Substitutions in a minibinder against AmsI

The target is the probable low molecular weight protein-tyrosine-phosphatase AmsI from Erwinia amylovora.

Target sequence: MINSILVVCIGNICRSPTGERLLKAALPERKIASAGLKAMVGGSADETASIVANEHGVSLQDHVAQQLTADMCRDSDLILVMEKKHIDLVCRINPSVRGKTMLFGHWINQQEIADPYKKSRDAFEAVYGVLENAAQKWVNALSR

Starting binder sequence: SDPDDEELGEEELAAKREADRAIRKSFRIYYELFRRLDVEDQREFLRFAEKLVASLPGNRLAERKLEELRRAFRESAAEDARQ

Structure prediction before any mutation:
């Protein structure tokens, strides 16, 4: 049974905190966390990301960005990344986890989820929509 | 055990055991997800598993696990065709 999920992006302030909270809202009994490949350690979620998520009923409050470690990779049952190149970067941190590292957008035609950082509010809204759709597909696959 | 293990030192054997454990865990996850999917999603997931194994050339455990998943897919596809 898949009990622990780690959501990974680069900075751990825009995409992965949102993906984490979307999954946690639907799977409250599962251990769901997020981390960054090059994290803004100690930082809170991006302000625009938080505003957009809140408008959809998802709080990013109390998020603290953390650096992805080899132990986090080992201890997670499933690792979800935003872009195909992130798979290789995760594997550089822990080479043994390629088989449990998949795209967050796997079920939506393996769609990559672009970094909205420093872009328009509309870019954040679009990214939120993709994250929400992808998360729902994961919830369906994990809950069947 | 794998015949190739006979030529490995202690550190290499430990690394191989850890890699084999990771492969087994990965394919356990694959089976858990796979059996919950319809045939179309199973086919897409099998393509993902094939790419993983292709990235591990010569790994006999990964090849055996992939063949087990292929067999499961063929059985699922045959059952679906009867419905």
């Amino acid at each position: 049974m898949i009990n622990s999920i780690l959501v990974v992006c680069i900075g751990n302030i825009c995409r992965s905190p949102t993906g984490e909270r979307l999954l946690k809202a639907a799977l409250p009994e599962r251990k769901i966390a997020s981390a960054g490949l090059k994290a803004m350690v100690g930082g809170s979620a991006d302000e625009t990301a938080s505003i957009v998520a809140n408008e959809h009923g998802v709080s990013l409050q109390d998020h603290v960005a953390q650096q992805l470690t080899a132990d986090m990779c080992r201890d997670s049952d499933l690792i979800l990344v935003m872009e195909k190149k992130h798979i290789d970067l995760v594997c550089r941190i822990n080479p043994s986890v390629r088989g449990k590292t998949m795209l967050f957008g796997h079920w939506i035609n393996q769609q990559e989820i672009a970094d909205p950082y420093k872009k328009s509010r509309d870019a954040f809204e679009a990214v939120y929509g993709v994250l929400e759709n992808a998360a729902q597909k994961w919830v369906n696959a994990l809950s069947r | 055990s794998d015949p190739d293990d006979e030529e490995l030192g202690e550190e290499e054997l430990a690394a191989k055991r850890e890699a084999d454990r990771a492969i087994r865990k990965s394919f356990r996850i694959y089976y858990e997800l796979f059996r919950r999917l319809d045939v179309e999603d199973q086919r897409e997931f099998l393509r993902f598993a094939e790419k993983l194994v292709a990235s591990l050339p010569g790994n006999r455990l990964a090849e055996r696990k992939l063949e087990e998943l292929r067999r499961a897919f063929r059985e699922s596809a045959a059952e679906d065709a009867r419905q």

All structures and changes in binding described here are computed from modelled interfaces rather than measured.

(1) Y30L, in the binder's first helix, is predicted to be deleterious. Y30 rests against target G99 and hydrogen-bonds to its backbone, whereas the leucine variant cannot be placed reliably. Leucine lacks both the ring and the hydroxyl, and either loss could matter. The starting design remains the incumbent, the best so far and the parent of the next variant.

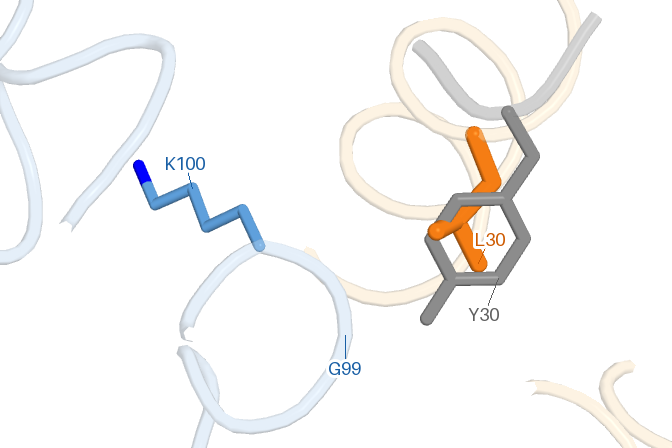
Y30L beside target G99 and K100, with the old side chain in gray, the new one in orange and target residues in blue. The close-ups each come from a single predicted structure, whose polar contacts are dashed; the description keeps to bonds found in a majority of the models.

(2) With R36V in the first helix and L52D in the second, the modelled interaction gets weaker. Binder R36 hydrogen-bonds to the backbone of target L142 and R144, while binder L52 lies against target R98 and G99. The variant's placement is uncertain. Valine cannot form side-chain hydrogen bonds and aspartate brings charge to a packing site, so either could be responsible.

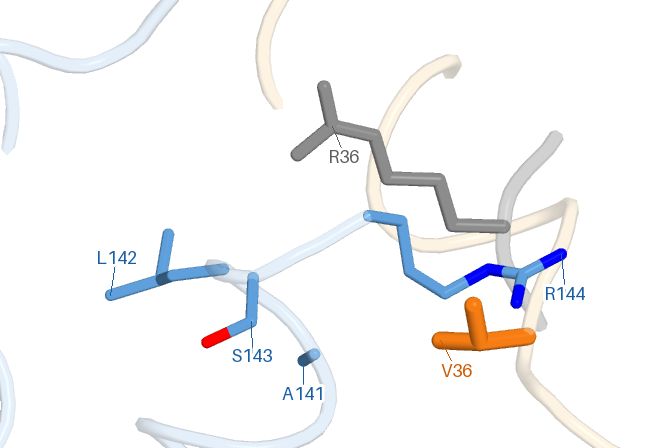
R36V with target A141, L142, S143 and R144.

(3) D38E, in the loop between these helices, is predicted to be deleterious. Binder D38 only grazes target R144, and no dependable arrangement emerges for the variant. The contacts do not explain why this conservative substitution carries a cost.

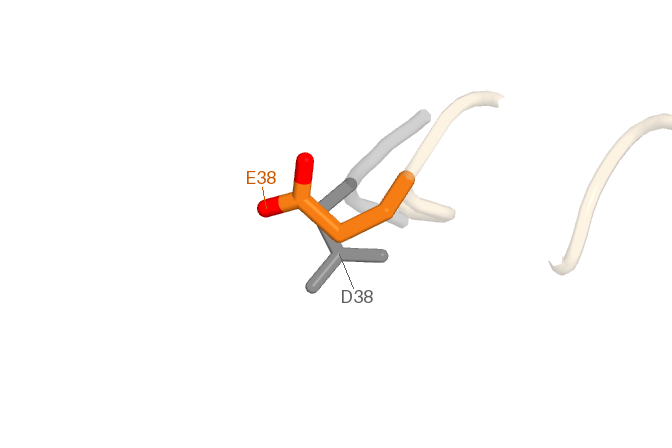
D38E, with no target residue near enough to be drawn.

(4) The charge reversal R36E weakens the modelled interaction. The new contacts are unresolved, but glutamate cannot donate hydrogen bonds as arginine does, and it may be repelled by the backbone oxygens around target L142 and R144.

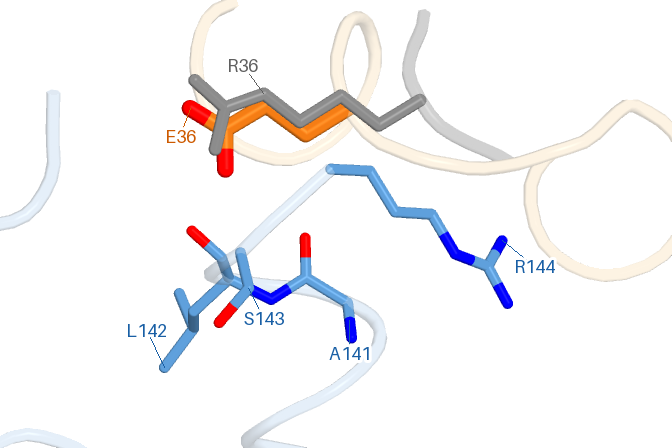
R36E with target residues A141 to R144.

(5) Together, the loop substitutions E7G and L56Y are predicted to be beneficial. Binder position 7 has no persistent target contact before or after, while the larger tyrosine at 56 just reaches target S96. Elsewhere, binder R36 loses its hydrogen bond to target L142, and binder L52 loses contact with target R98. These shifts do not readily explain the gain, and neither substitution can be credited alone. Both carry forward in the new incumbent.

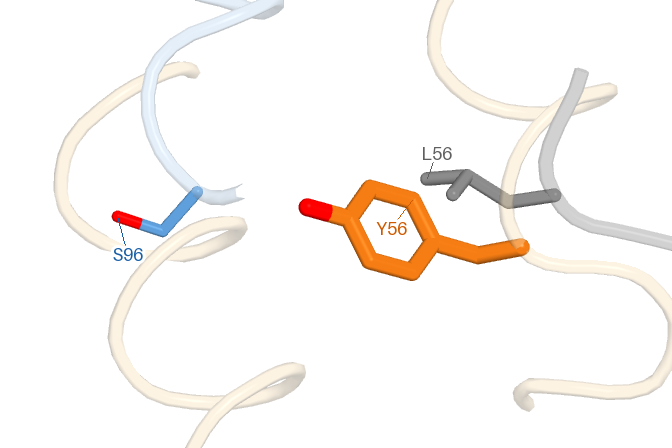
L56Y beside target S96.

(6) L33Y and R36Y, both in the first helix, make the modelled interaction much weaker. In the incumbent, L33 sits against the hydrophobic target residues I2 and W138, and R36 hydrogen-bonds to the backbone of target R144. The variant has no reliable binding geometry, perhaps because rings on successive helical turns crowd the interface.

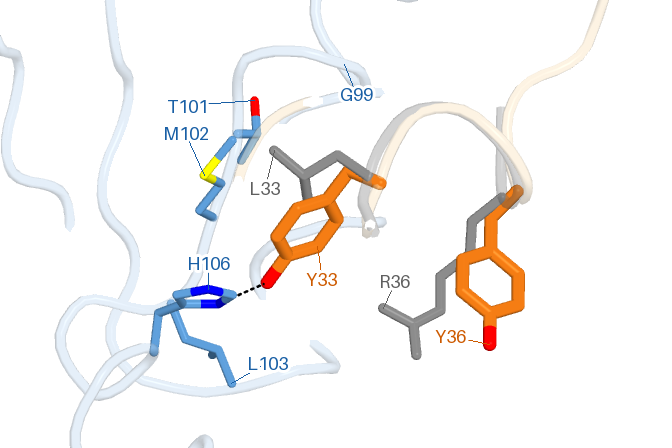
L33Y and R36Y, with the old binder superimposed on the new pose, near target G99, T101, M102, L103 and H106.

(7) Pairing E32Y in the first helix with S55Q in the second is predicted to be deleterious. Binder Y32 still touches target M1 and I2, but hydrogen-bonds to the backbone of L142 instead of I2. Binder Q55 engages target R98 more fully than serine does. Binder D41 and L52 gain contact with target W107 and R98, respectively, while binder I29 parts from target I2. The added packing may not compensate for the losses at I2.

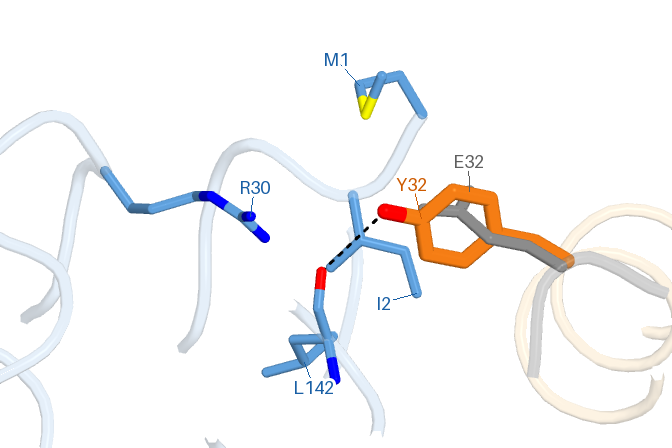
E32Y with target M1, I2, R30 and L142.

(8) The first-helix pair S26H and L33Y is predicted to be strongly deleterious. Binder S26 lies against target G99, and binder L33 against target I2 and W138. Where their replacements sit is unclear. Glycine lets a helix approach closely, so histidine may lack room, although the tyrosine could account for the loss by itself.

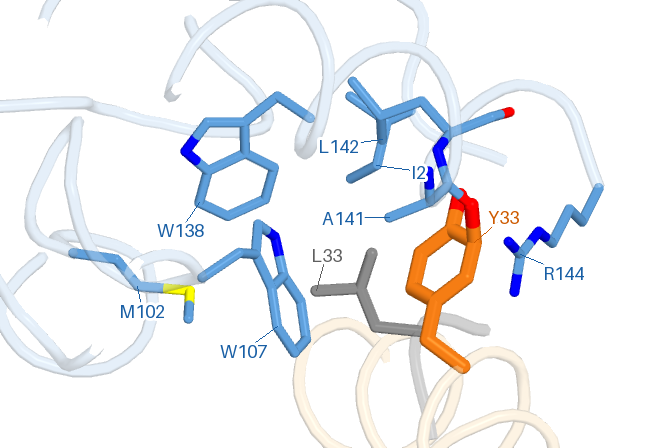
L33Y among target I2, M102, W107, W138, A141, L142 and R144.

(9) When S26N is combined with R36K, the modelled interaction gets much weaker. The incumbent's contacts with target G99 and R144 give way to a poorly defined complex. Asparagine adds bulk near G99, and lysine keeps arginine's charge without its flat hydrogen-bonding group. Their effects cannot be separated.

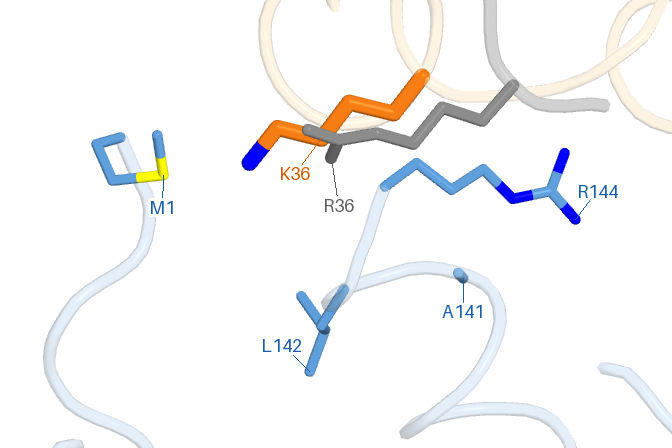
R36K with target M1, A141, L142 and R144.

(10) Y30V is predicted to be strongly deleterious. As with leucine, the variant finds no convincing position on the target. Both aliphatic replacements remove the side chain that covers target G99 and hydrogen-bonds to its backbone, which suggests that tyrosine helps anchor the first helix.

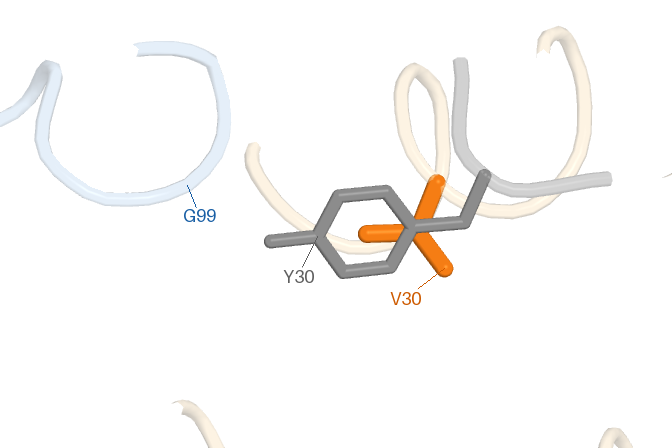
Y30V beside target G99.

(11) L33Y alone makes the modelled interaction much weaker. Leucine's seat against target I2 and W138 probably cannot accommodate a larger ring with a polar tip, though the new geometry is uncertain. This substitution could suffice to explain variants 6 and 8, which therefore say little about R36Y or S26H.

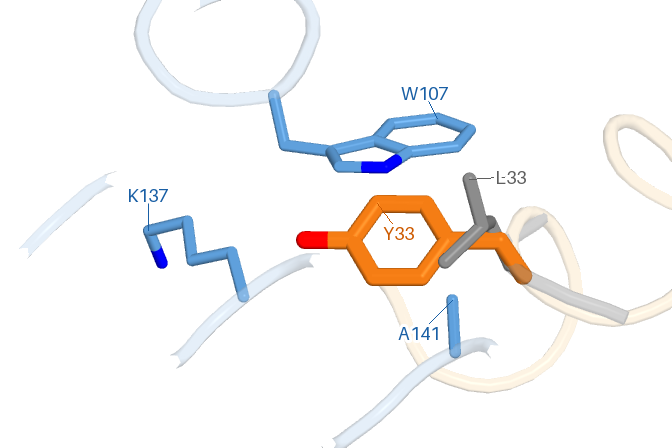
L33Y, with the old binder superimposed on the new pose, near target W107, K137 and A141.

(12) I29Y with R36F, both in the first helix, is predicted to be strongly deleterious. Binder I29 contacts target I2 and D77, and binder R36 hydrogen-bonds to target R144. The variant's contacts cannot be trusted. Burying a hydroxyl at 29 or removing a hydrogen-bond donor at 36 could each contribute.

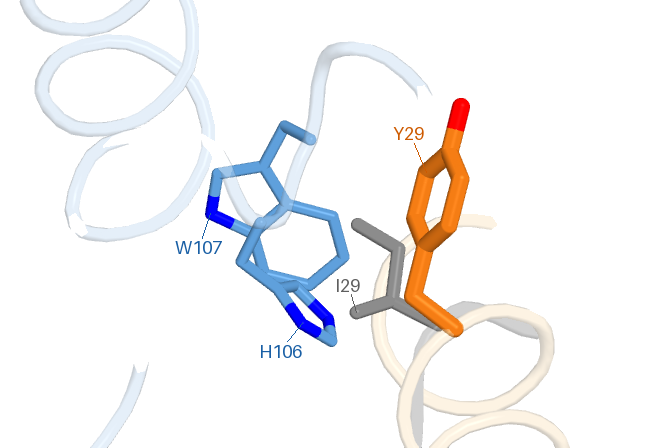
I29Y, with the old binder superimposed on the new pose, near target H106 and W107.

(13) With S26R and R36N, the modelled interaction gets weaker. No clear binding mode replaces the incumbent's contacts with target G99 and R144. A long arginine may fit poorly where serine approaches G99, but this variant does not distinguish that effect from the shortening at binder position 36.

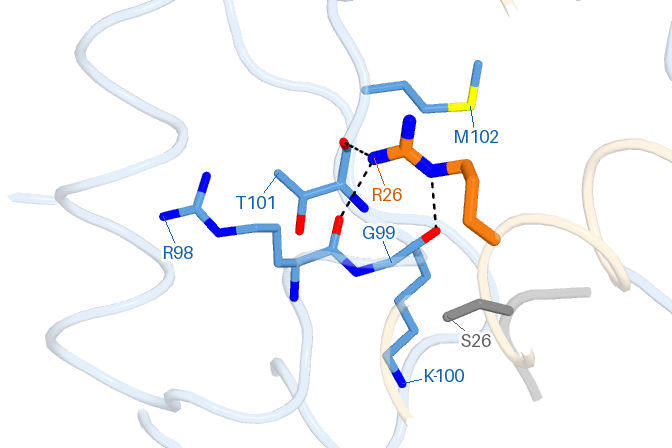
S26R with target residues R98 to M102.

(14) I29F is predicted to be neutral. Phenylalanine keeps the contact with target I2 and exchanges D77 for L78, K100 and M102. Binder L33 shifts from target I2 and W138 to W107, while binder L37 and D41 pick up target A141 and W107, respectively. A ring thus seems tolerated at 29, with gains and losses roughly cancelling. The incumbent keeps isoleucine.

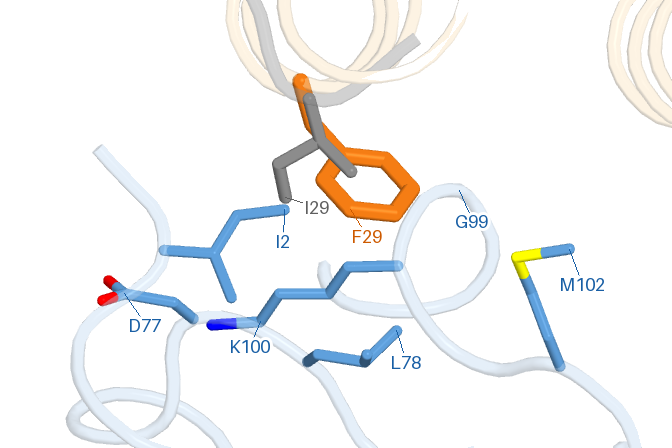
I29F among target I2, D77, L78, G99, K100 and M102.

(15) A22E, earlier in the first helix, weakens the modelled interaction. Binder A22 sits against target S96, and the glutamate variant cannot be positioned with confidence. Despite the positive charge of nearby target K100, the site may be too tight for a longer side chain that needs to stay hydrated.

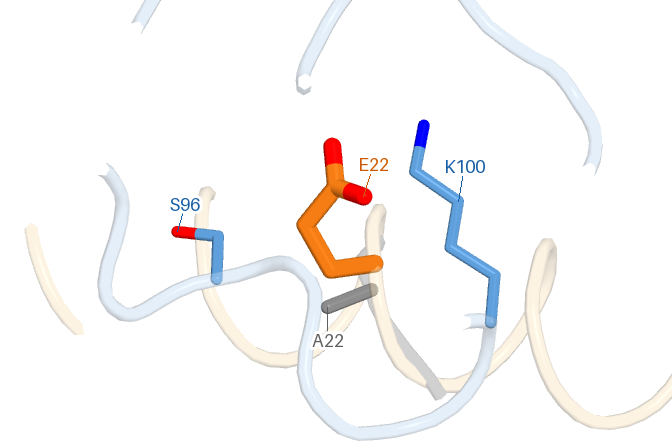
A22E with target S96 and K100.

(16) F45L, in the second helix, is predicted to be strongly beneficial. Phenylalanine contacts target M102, whereas leucine rests against target W107. Binder R36 also gains packing against target A141 and L142, and binder L37 against A141. The smaller hydrophobic side chain may let the end of the first helix and the adjoining loop settle closer to the target. This variant becomes the incumbent.

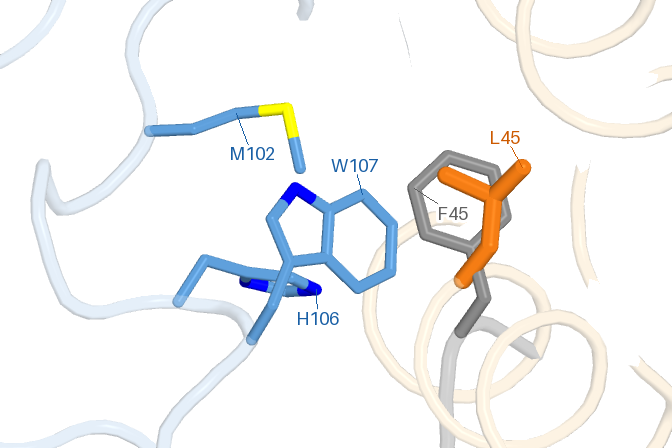
F45L with target M102, H106 and W107.

(17) R36N together with L52V makes the modelled interaction slightly stronger. Binder R36 lies along target A141 to R144, while the shorter asparagine touches A141 and R144 and hydrogen-bonds to the A141 backbone. Binder V52 keeps target G99 but gives up R98, and binder L33 gains target L142. The new hydrogen bond may help, although neither substitution is tested alone. Both enter the incumbent, and the tolerance of N36 here points tentatively to S26R as the liability in variant 13.

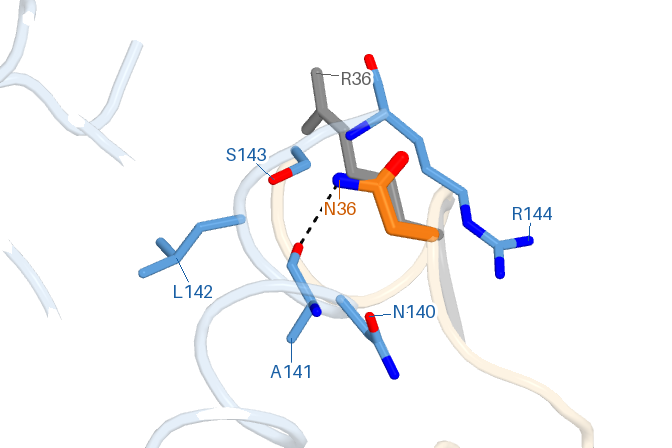
R36N with target residues N140 to R144.

(18) L37I in the connecting loop and F48Q in the second helix are together predicted to be neutral. Isoleucine preserves leucine's contacts with target W107 and A141. Glutamine keeps target M102 but loses G99 and H106. Binder Y30 also stops packing against target G99, while binder E44 gains target Q110, possibly offsetting these losses. Neither substitution is retained.

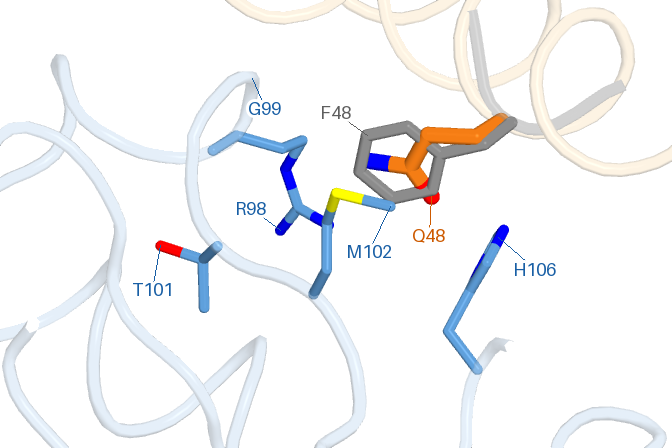
F48Q with target R98, G99, T101, M102 and H106.

The best design overall is variant 17, which carries E7G, R36N, F45L, L52V and L56Y. Its modelled interaction is much stronger than that of the starting design, and its interface is predicted with confidence.

Final binder sequence: SDPDDEGLGEEELAAKREADRAIRKSFRIYYELFRNLDVEDQRELLRFAEKVVASYPGNRLAERKLEELRRAFRESAAEDARQ

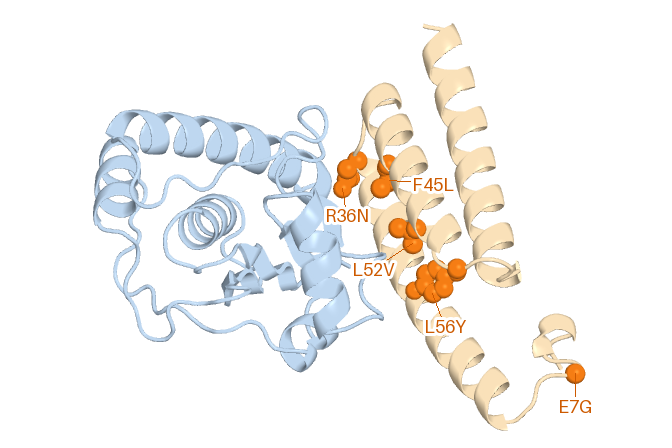
The final complex, with the target in pale blue, the binder in pale orange and side chains that differ from the start as orange spheres.

The predictions favor a binder whose first helix combines fitted hydrophobic packing with hydrogen bonds to the target backbone. The clearest preferences are tyrosine at 30, bonded to target G99, and leucine at 33, against target I2, W138, A141 and L142. Small residues appear to suit binder positions 22 and 26, facing target S96 and G99, although 26 is never varied alone. Binder position 29 accepts isoleucine or phenylalanine against target I2. Polar side chains engage the target's termini, with binder E32 bonding to the backbone of M1 and I2, and binder N36 to that of A141. Arginine also serves at 36.

In the loop and second helix, the predictions strongly favor leucine over phenylalanine at 45, where it joins binder L37 and D41 around target W107. Binder F48 and V52 cover the region near target G99, though the ring at 48 appears dispensable, at least alongside L37I. The predictions disfavor leucine or valine at binder position 30, tyrosine at 33, and glutamate at 22, 36 or 38. With less certainty, because the evidence comes from paired substitutions, they also disfavor larger residues at 26, tyrosine at 32 and aspartate at 52.